The target was a Thermoprotei protein containing a type IV restriction endonuclease Mrr domain, and the sequence used may cover just one domain. Its binding site was mostly helical.

Target sequence: MPKRRGSRLEDLVASRYRKAGYDVRKHLITDMGEIDVFSRRNRKRFAIEVKSGKQTLTSTDVWKHIRKSRSLRAKPKFIVGPNVKFTSKARSIAKELGVSIMRLKFSRRKGRK

Starting minibinder, 64 residues: QEPMSPERFRSILRSFAETMRAFASQGSSSAADRDLLRWTYERLYRRVPGIKSFEDFIRAIKSF

The predicted pose of the binder on its target:
């Protein structure tokens, strides 16, 4: 049973794309797996993998997301929180294949607020 | 367009070949895998001097 991962960050990403005029769907099921955030405007289609927490993404994670994105004829993108890392090989593959990696600052609020 | 070093190209191809084998062991779709192969070829071929066709690309991947 899949867990909802990065739900706060996913909601932020979805909200920002909707405000920018995109049609947005969350948790879109495809033959190749689930897309966290799918956004579409005019002829632009993005399949967005949203990752938060402390973790390291590998080249396999990048290829898996590329394959999922291809199932929707969408440009693959990663949007990640501040504690997510990519291995050097994963970064190299993303760069060479035109896979966008965007890092959002996502500060944890402290205290009783 | 900037040429890719042979070492970087080989590293990308090895990673791709290993990943494609993992997909196959999980019952992946051959149509989806061939789409990914062609998409990857289209992004790389102009930067790699020894790859002149999709068939060359396939041959290179199979060597891993």
């Amino acid at each position: 049973m899949p867990k909802r991962r990065g739900s706060r960050l996913e909601d932020l990403v979805a909200s920002r794309y909707r405000k920018a005029g995109y049609d947005v769907r969350k948790h879109l099921i495809t033959d190749m797996g689930e897309i966290d955030v799918f956004s579409r405007r005019n002829r632009k289609r993005f399949a967005i993998e949203v990752k938060s927490g402390k973790q390291t993404l590998t080249s396999t994670d990048v290829w898996k997301h590329i394959r999922k994105s291809r199932s929707l004829r969408a440009k693959p993108k990663f949007i990640v929180g501040p504690n997510v890392k990519f291995t050097s090989k994963a970064r190299s593959i993303a760069k060479e294949l035109g896979v966008s990696i965007m890092r959002l600052k996502f500060s944890r609020r402290k205290g009783r607020k | 367009q900037e040429p890719m070093s042979p070492e970087r190209f080989r590293s990308i191809l090895r990673s791709f070949a290993e990943t494609m084998r993992a997909f196959a062991s999980q019952g992946s779709s051959s149509a989806a895998d061939r789409d990914l192969l062609r998409w990857t070829y289209e992004r790389l071929y102009r930067r790699v001097p020894g790859i002149k066709s999709f068939e060359d690309f396939i041959r290179a991947i199979k060597s891993f």

The site included the target's hydrophobic W63, I66, I93 and L97, basic K64, R67 and R70, and acidic E96. The binder faced it with helices 1 and 2. All structures and outcomes here were computed, not measured. Each round made one or two swaps in the incumbent, the best design so far.

## Round 1: I12Y and S15R

In binder helix 1, I12 rested against target E96, and S15 hydrogen-bonded to target S59 and W63. Introduced together, I12Y and S15R produced a large loss in predicted binding and were dropped. Y12 reached target S92, I93 and E96, while R15 lay against target K89. Repulsion between those two positive charges may have hurt, as may the tyrosine's bulk.

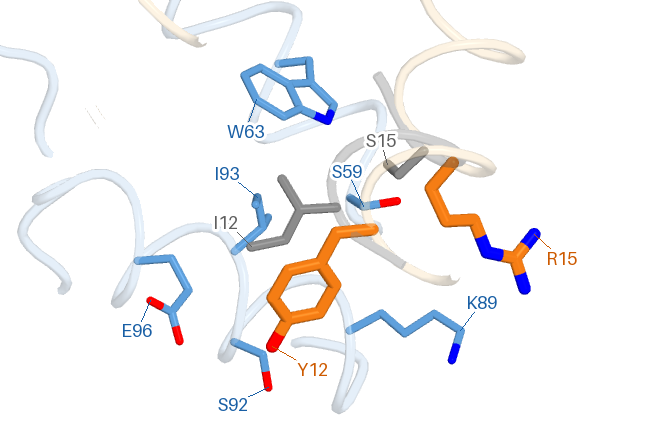
I12Y and S15R near target S59, W63, K89, S92, I93 and E96, with old side chains gray, new ones orange and target residues blue. Here and below, any dashes link polar atoms that lie close in one sampled model; a bond that most other predictions lack is treated as absent in the text.

## Round 2: F23E and T40L

Binder F23, in helix 1, lay against target K64 and R67, while T40, in helix 2, touched target W63. F23E with T40L was predicted to be unfavorable, and the incumbent stayed. E23 formed a salt bridge with target K64 but lost R67, and L40 added target L97. Lost aromatic packing or an oversized leucine could have been responsible.

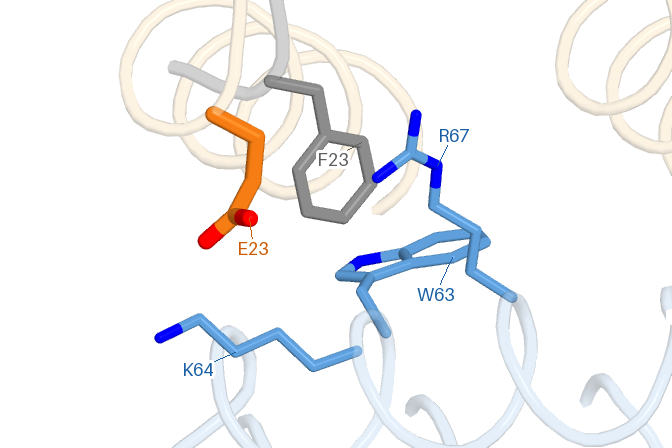
F23E beside target W63, K64 and R67.

## Round 3: E2K

Binder E2 sat in a loop without lasting target contact. Relative to the incumbent, E2K made the modelled interaction neither stronger nor weaker and was not kept. K2 also found no steady partner, probably explaining why the charge reversal mattered so little.

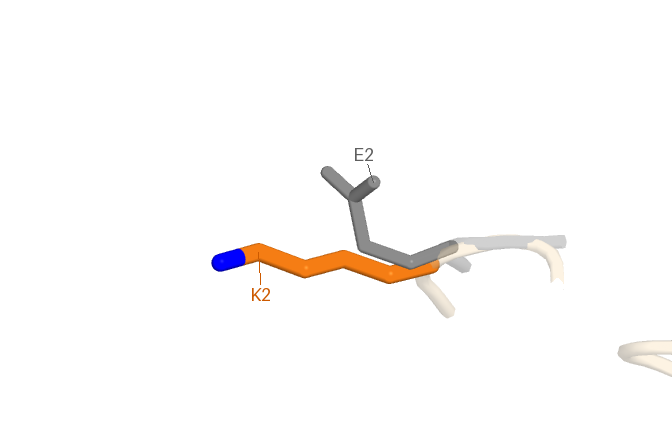
E2K, with no target residue close enough to draw.

## Round 4: T40V

This swap changed only binder T40, which leaned on target W63. T40V produced a gain in predicted binding and joined the incumbent. V40 touched both W63 and L97 of the target, although binder L36 lost target I66. Valine resembles threonine with a methyl replacing the hydroxyl, which likely suited these nonpolar neighbors.

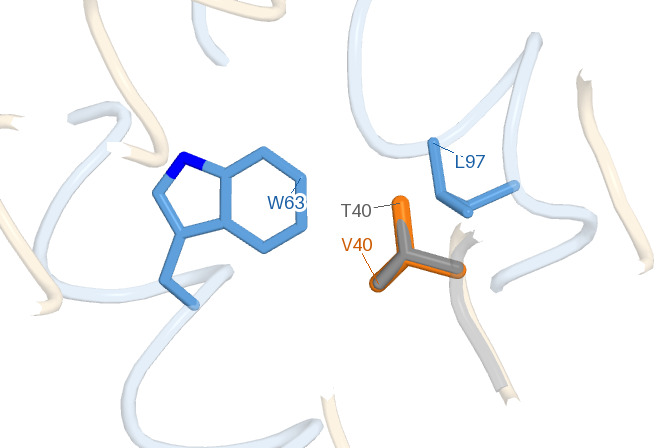
T40V with target W63 and L97.

## Round 5: S15D

Binder S15 hydrogen-bonded to target S59 and W63. S15D had essentially no computed effect, so serine stayed. D15 kept both bonds, touched target I93 and formed a salt bridge with target K89. The cost of stripping water from a charged group may have offset those additions.

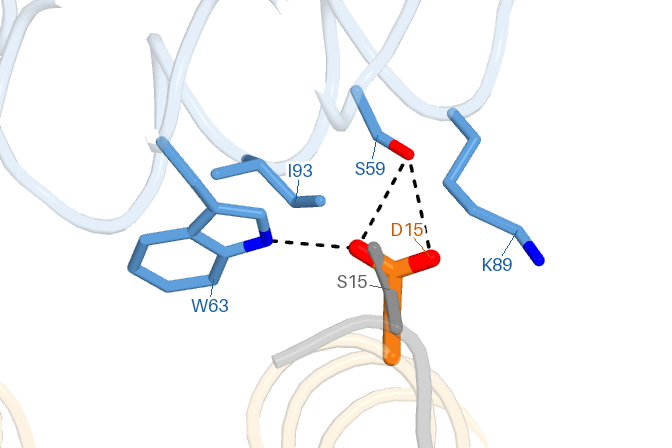
S15D among target S59, W63, K89 and I93.

## Round 6: R8M

R8, in binder helix 1, formed a salt bridge with target E96 but sat near the positive target K95. R8M left the predicted interaction about as strong as the incumbent's and was set aside. M8 rested on target S92 instead. Losing an attraction and a repulsion together may have evened out.

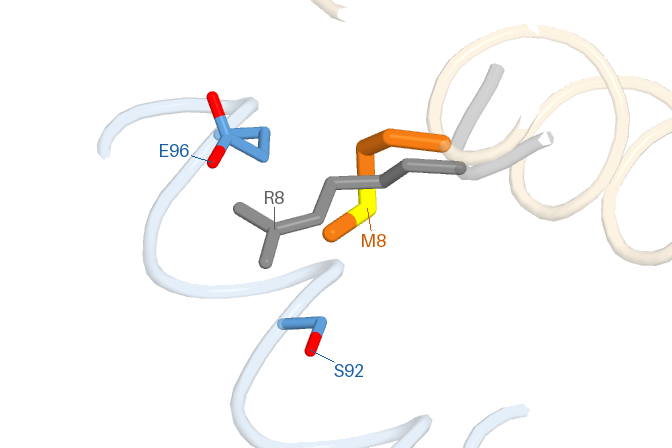
R8M near target S92 and E96.

## Round 7: L44V and R47N

In binder helix 2, L44 grazed target E96 and L97, and R47 formed a salt bridge with that glutamate. L44V and R47N produced a large loss in expected binding and were discarded. V44 contacted both target residues, but N47 had no steady partner, and binder I12 lost target W63 and I93. The missing salt bridge was a plausible cause, though neither swap was tested alone.

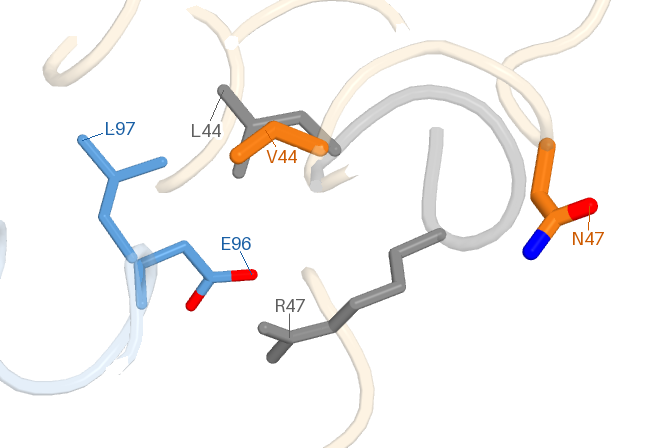
L44V and R47N beside target E96 and L97.

## Round 8: L44R

Binder L44, lightly touching target E96 and L97, now became arginine. The prediction for L44R was strongly unfavorable, and leucine remained. The model could not place the variant reliably, so no contacts explained the result. A long, charged side chain may have fitted poorly here.

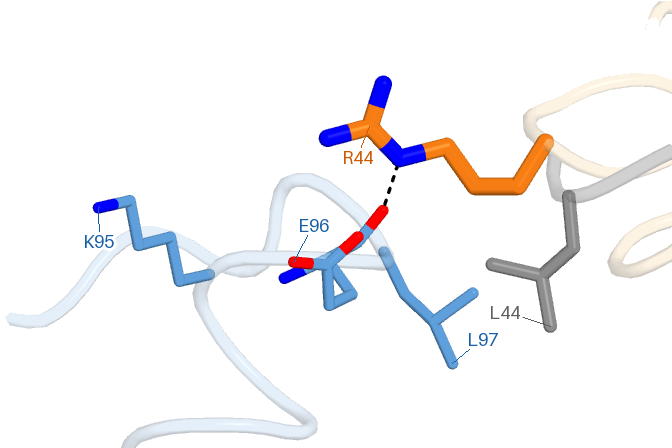
L44R with target K95, E96 and L97.

## Round 9: F16L and T19Y

F16 and T19, in binder helix 1, both touched target W63. Relative to the incumbent, F16L and T19Y made the predicted interaction stronger, and both were carried forward with V40. L16 retained the tryptophan contact, while Y19 spread across target T60, W63, K64 and R67. The ring's wider coverage plausibly helped, but the credit belonged to the pair.

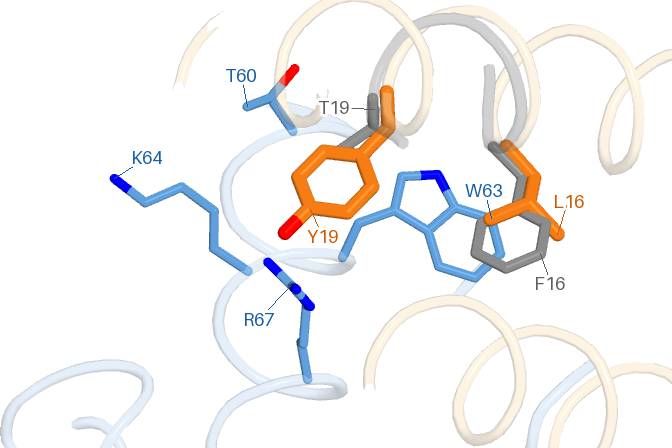
F16L and T19Y against target T60, W63, K64 and R67.

## Round 10: R8T and S15D

Binder R8 paired with target E96, and S15 now hydrogen-bonded only to target W63. R8T and S15D produced no net change in computed binding and were not retained. T8 touched target E96 without a salt bridge, while D15 bonded to target S59 and W63 and touched K89 and I93. As in rounds 5 and 6, both positions seemed to allow some variation.

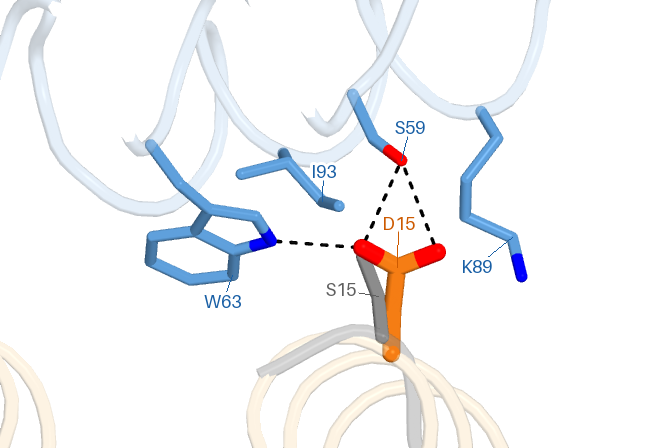
S15D beside target S59, W63, K89 and I93.

## Round 11: S15V and L16I

Binder S15 and L16 met target W63 through a hydrogen bond and packing, respectively. S15V with L16I was modelled as strongly unfavorable and was dropped. Both new residues touched the tryptophan, but the hydrogen bond vanished, as did binder I12's contact with it. The lost bond may have mattered, or two adjacent beta-branched residues may have strained the helix.

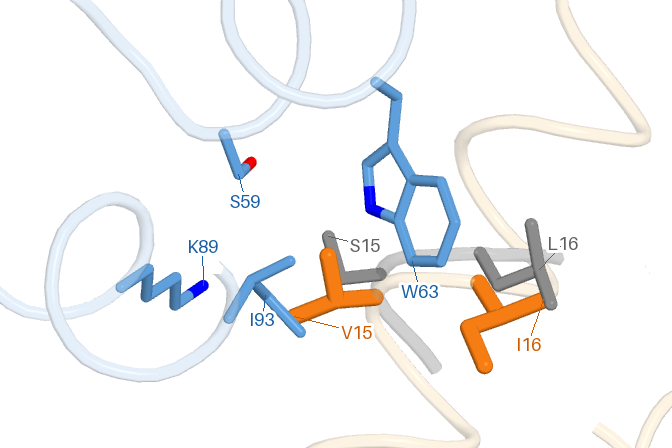
S15V and L16I near target S59, W63, K89 and I93.

## Round 12: Y19V and F23E

Binder Y19 covered target T60, W63, K64 and R67, while F23 touched target M32 and R67. Y19V and F23E made the expected interaction weaker, so the incumbent stood. V19 reached only target T60 and W63, and E23 formed a salt bridge with target R67. That charge pair apparently could not replace the packing of two rings.

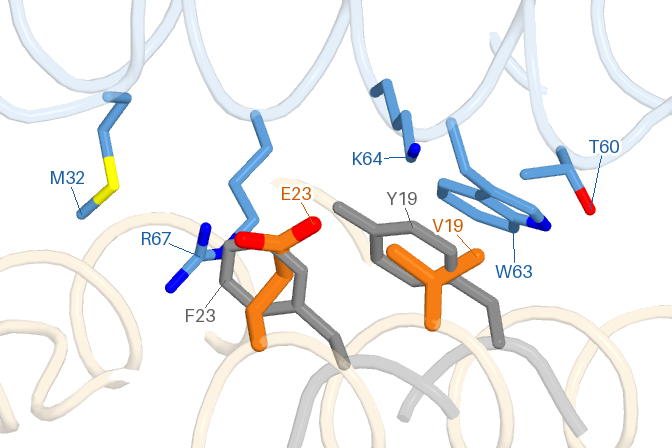
Y19V and F23E with target M32, T60, W63, K64 and R67.

## Round 13: L44I

Binder L44 now rested against target L97. Introduced into the incumbent, L44I left predicted binding about the same and was not adopted. I44 only brushed target E96 and L97, suggesting that similar size and hydrophobicity sufficed without close contact.

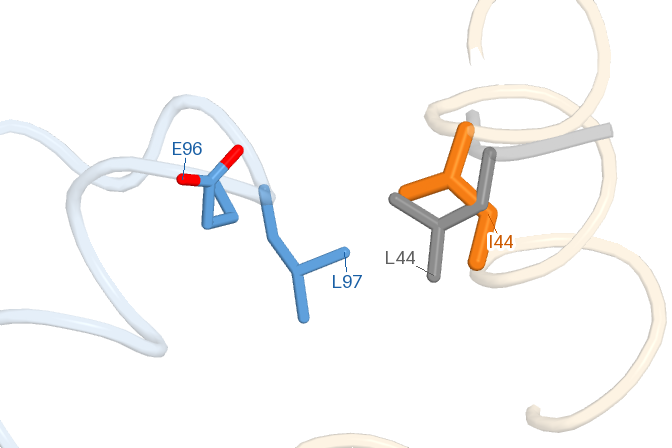
L44I near target E96 and L97.

## Round 14: L16E and F23K

Binder L16 lay against target W63, and F23 against target M32 and R67. L16E with F23K was computed to be strongly unfavorable and was rejected. E16 kept the tryptophan contact and paired with target R67, but K23 had no lasting partner. Binder I12, S15 and Y19 all lost their interactions with target W63. A carboxylate may have disrupted this cluster, and lysine probably suited the basic target surface poorly.

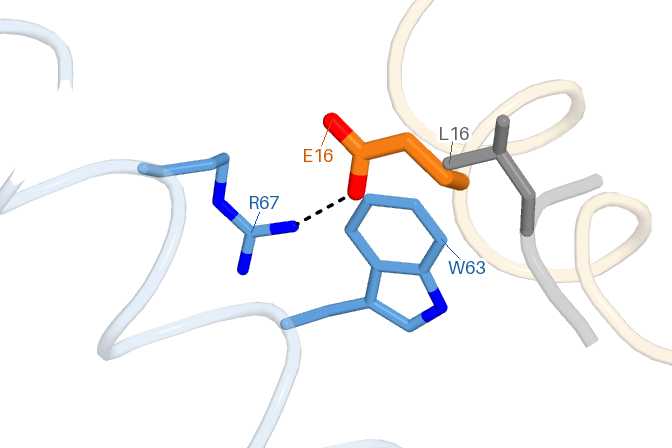
L16E beside target W63 and R67.

## Round 15: S28A and K62E

Binder S28, in a loop, skimmed target R67, while binder K62, in helix 3, made no steady target contact. S28A and K62E made the modelled interaction neither stronger nor weaker, and neither was kept. A28 and E62 were just as uninvolved, so both positions were probably peripheral.

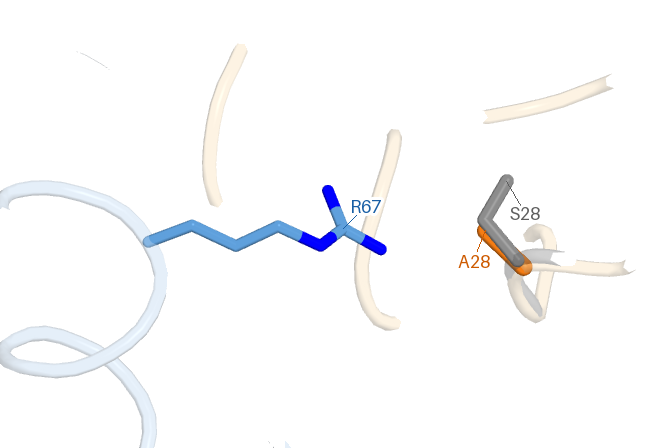
S28A near target R67.

## Round 16: L16T

Binder L16, resting on target W63, was swapped alone. L16T produced a loss in predicted binding, and leucine stayed. T16 still touched the tryptophan, but binder I12 shifted its contact from target W63 to I93. The smaller, more polar threonine likely supported this hydrophobic cluster less well.

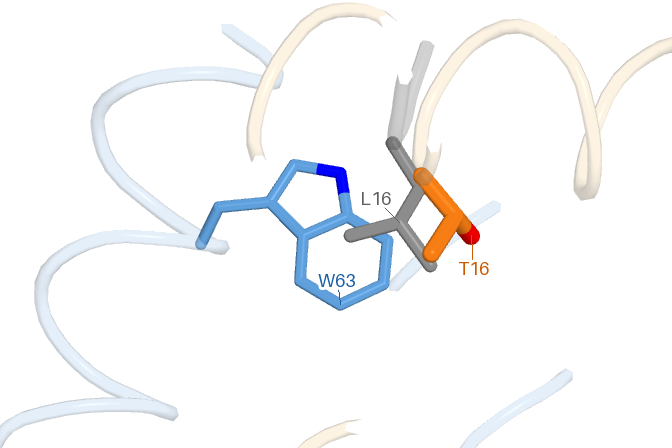
L16T against target W63.

## The resulting design

The best design overall carried F16L, T19Y and T40V. It had a confidently modelled interface and was predicted to bind better than the start.

Final sequence: QEPMSPERFRSILRSLAEYMRAFASQGSSSAADRDLLRWVYERLYRRVPGIKSFEDFIRAIKSF

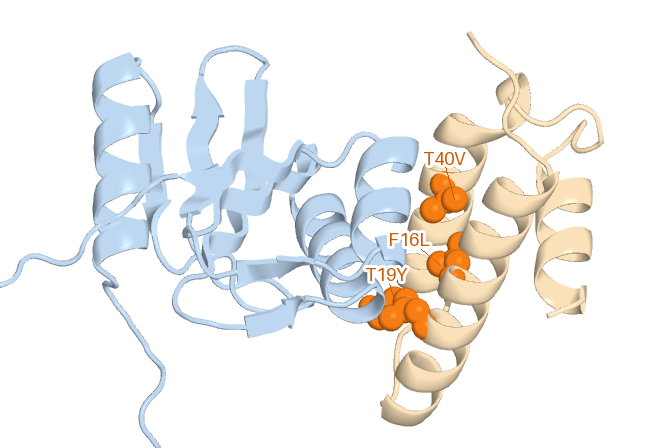
The final complex, with the target pale blue, the binder pale orange and side chains differing from the start as orange spheres.

## What the predictions favored

The predictions favored surrounding target W63 with binder I12, L16, Y19 and V40. That meant a small hydrophobic residue at 40 and leucine at 16 paired with a broad aromatic at 19. Binder position 15 suited a short hydrogen-bonding side chain, either serine or aspartate.

Around that core, binder F23 covered target M32 and R67, and binder W39, R43 and L44 met target L97, with isoleucine tolerated at 44. Binder D33, D35 and R47 paired with target R67, R70 and E96, respectively. Positions 33, 35, 39 and 43 were never varied, so their value was inferred from contacts alone.

The clearest things to avoid were threonine at binder position 16 and arginine at 44. Paired swaps also argued, less directly, against tyrosine at 12, arginine or valine at 15, isoleucine or glutamate at 16, valine at 19 or 44, a charge at 23, and losing R47. New salt bridges never came with a predicted gain, whereas both improvements extended packing around target W63.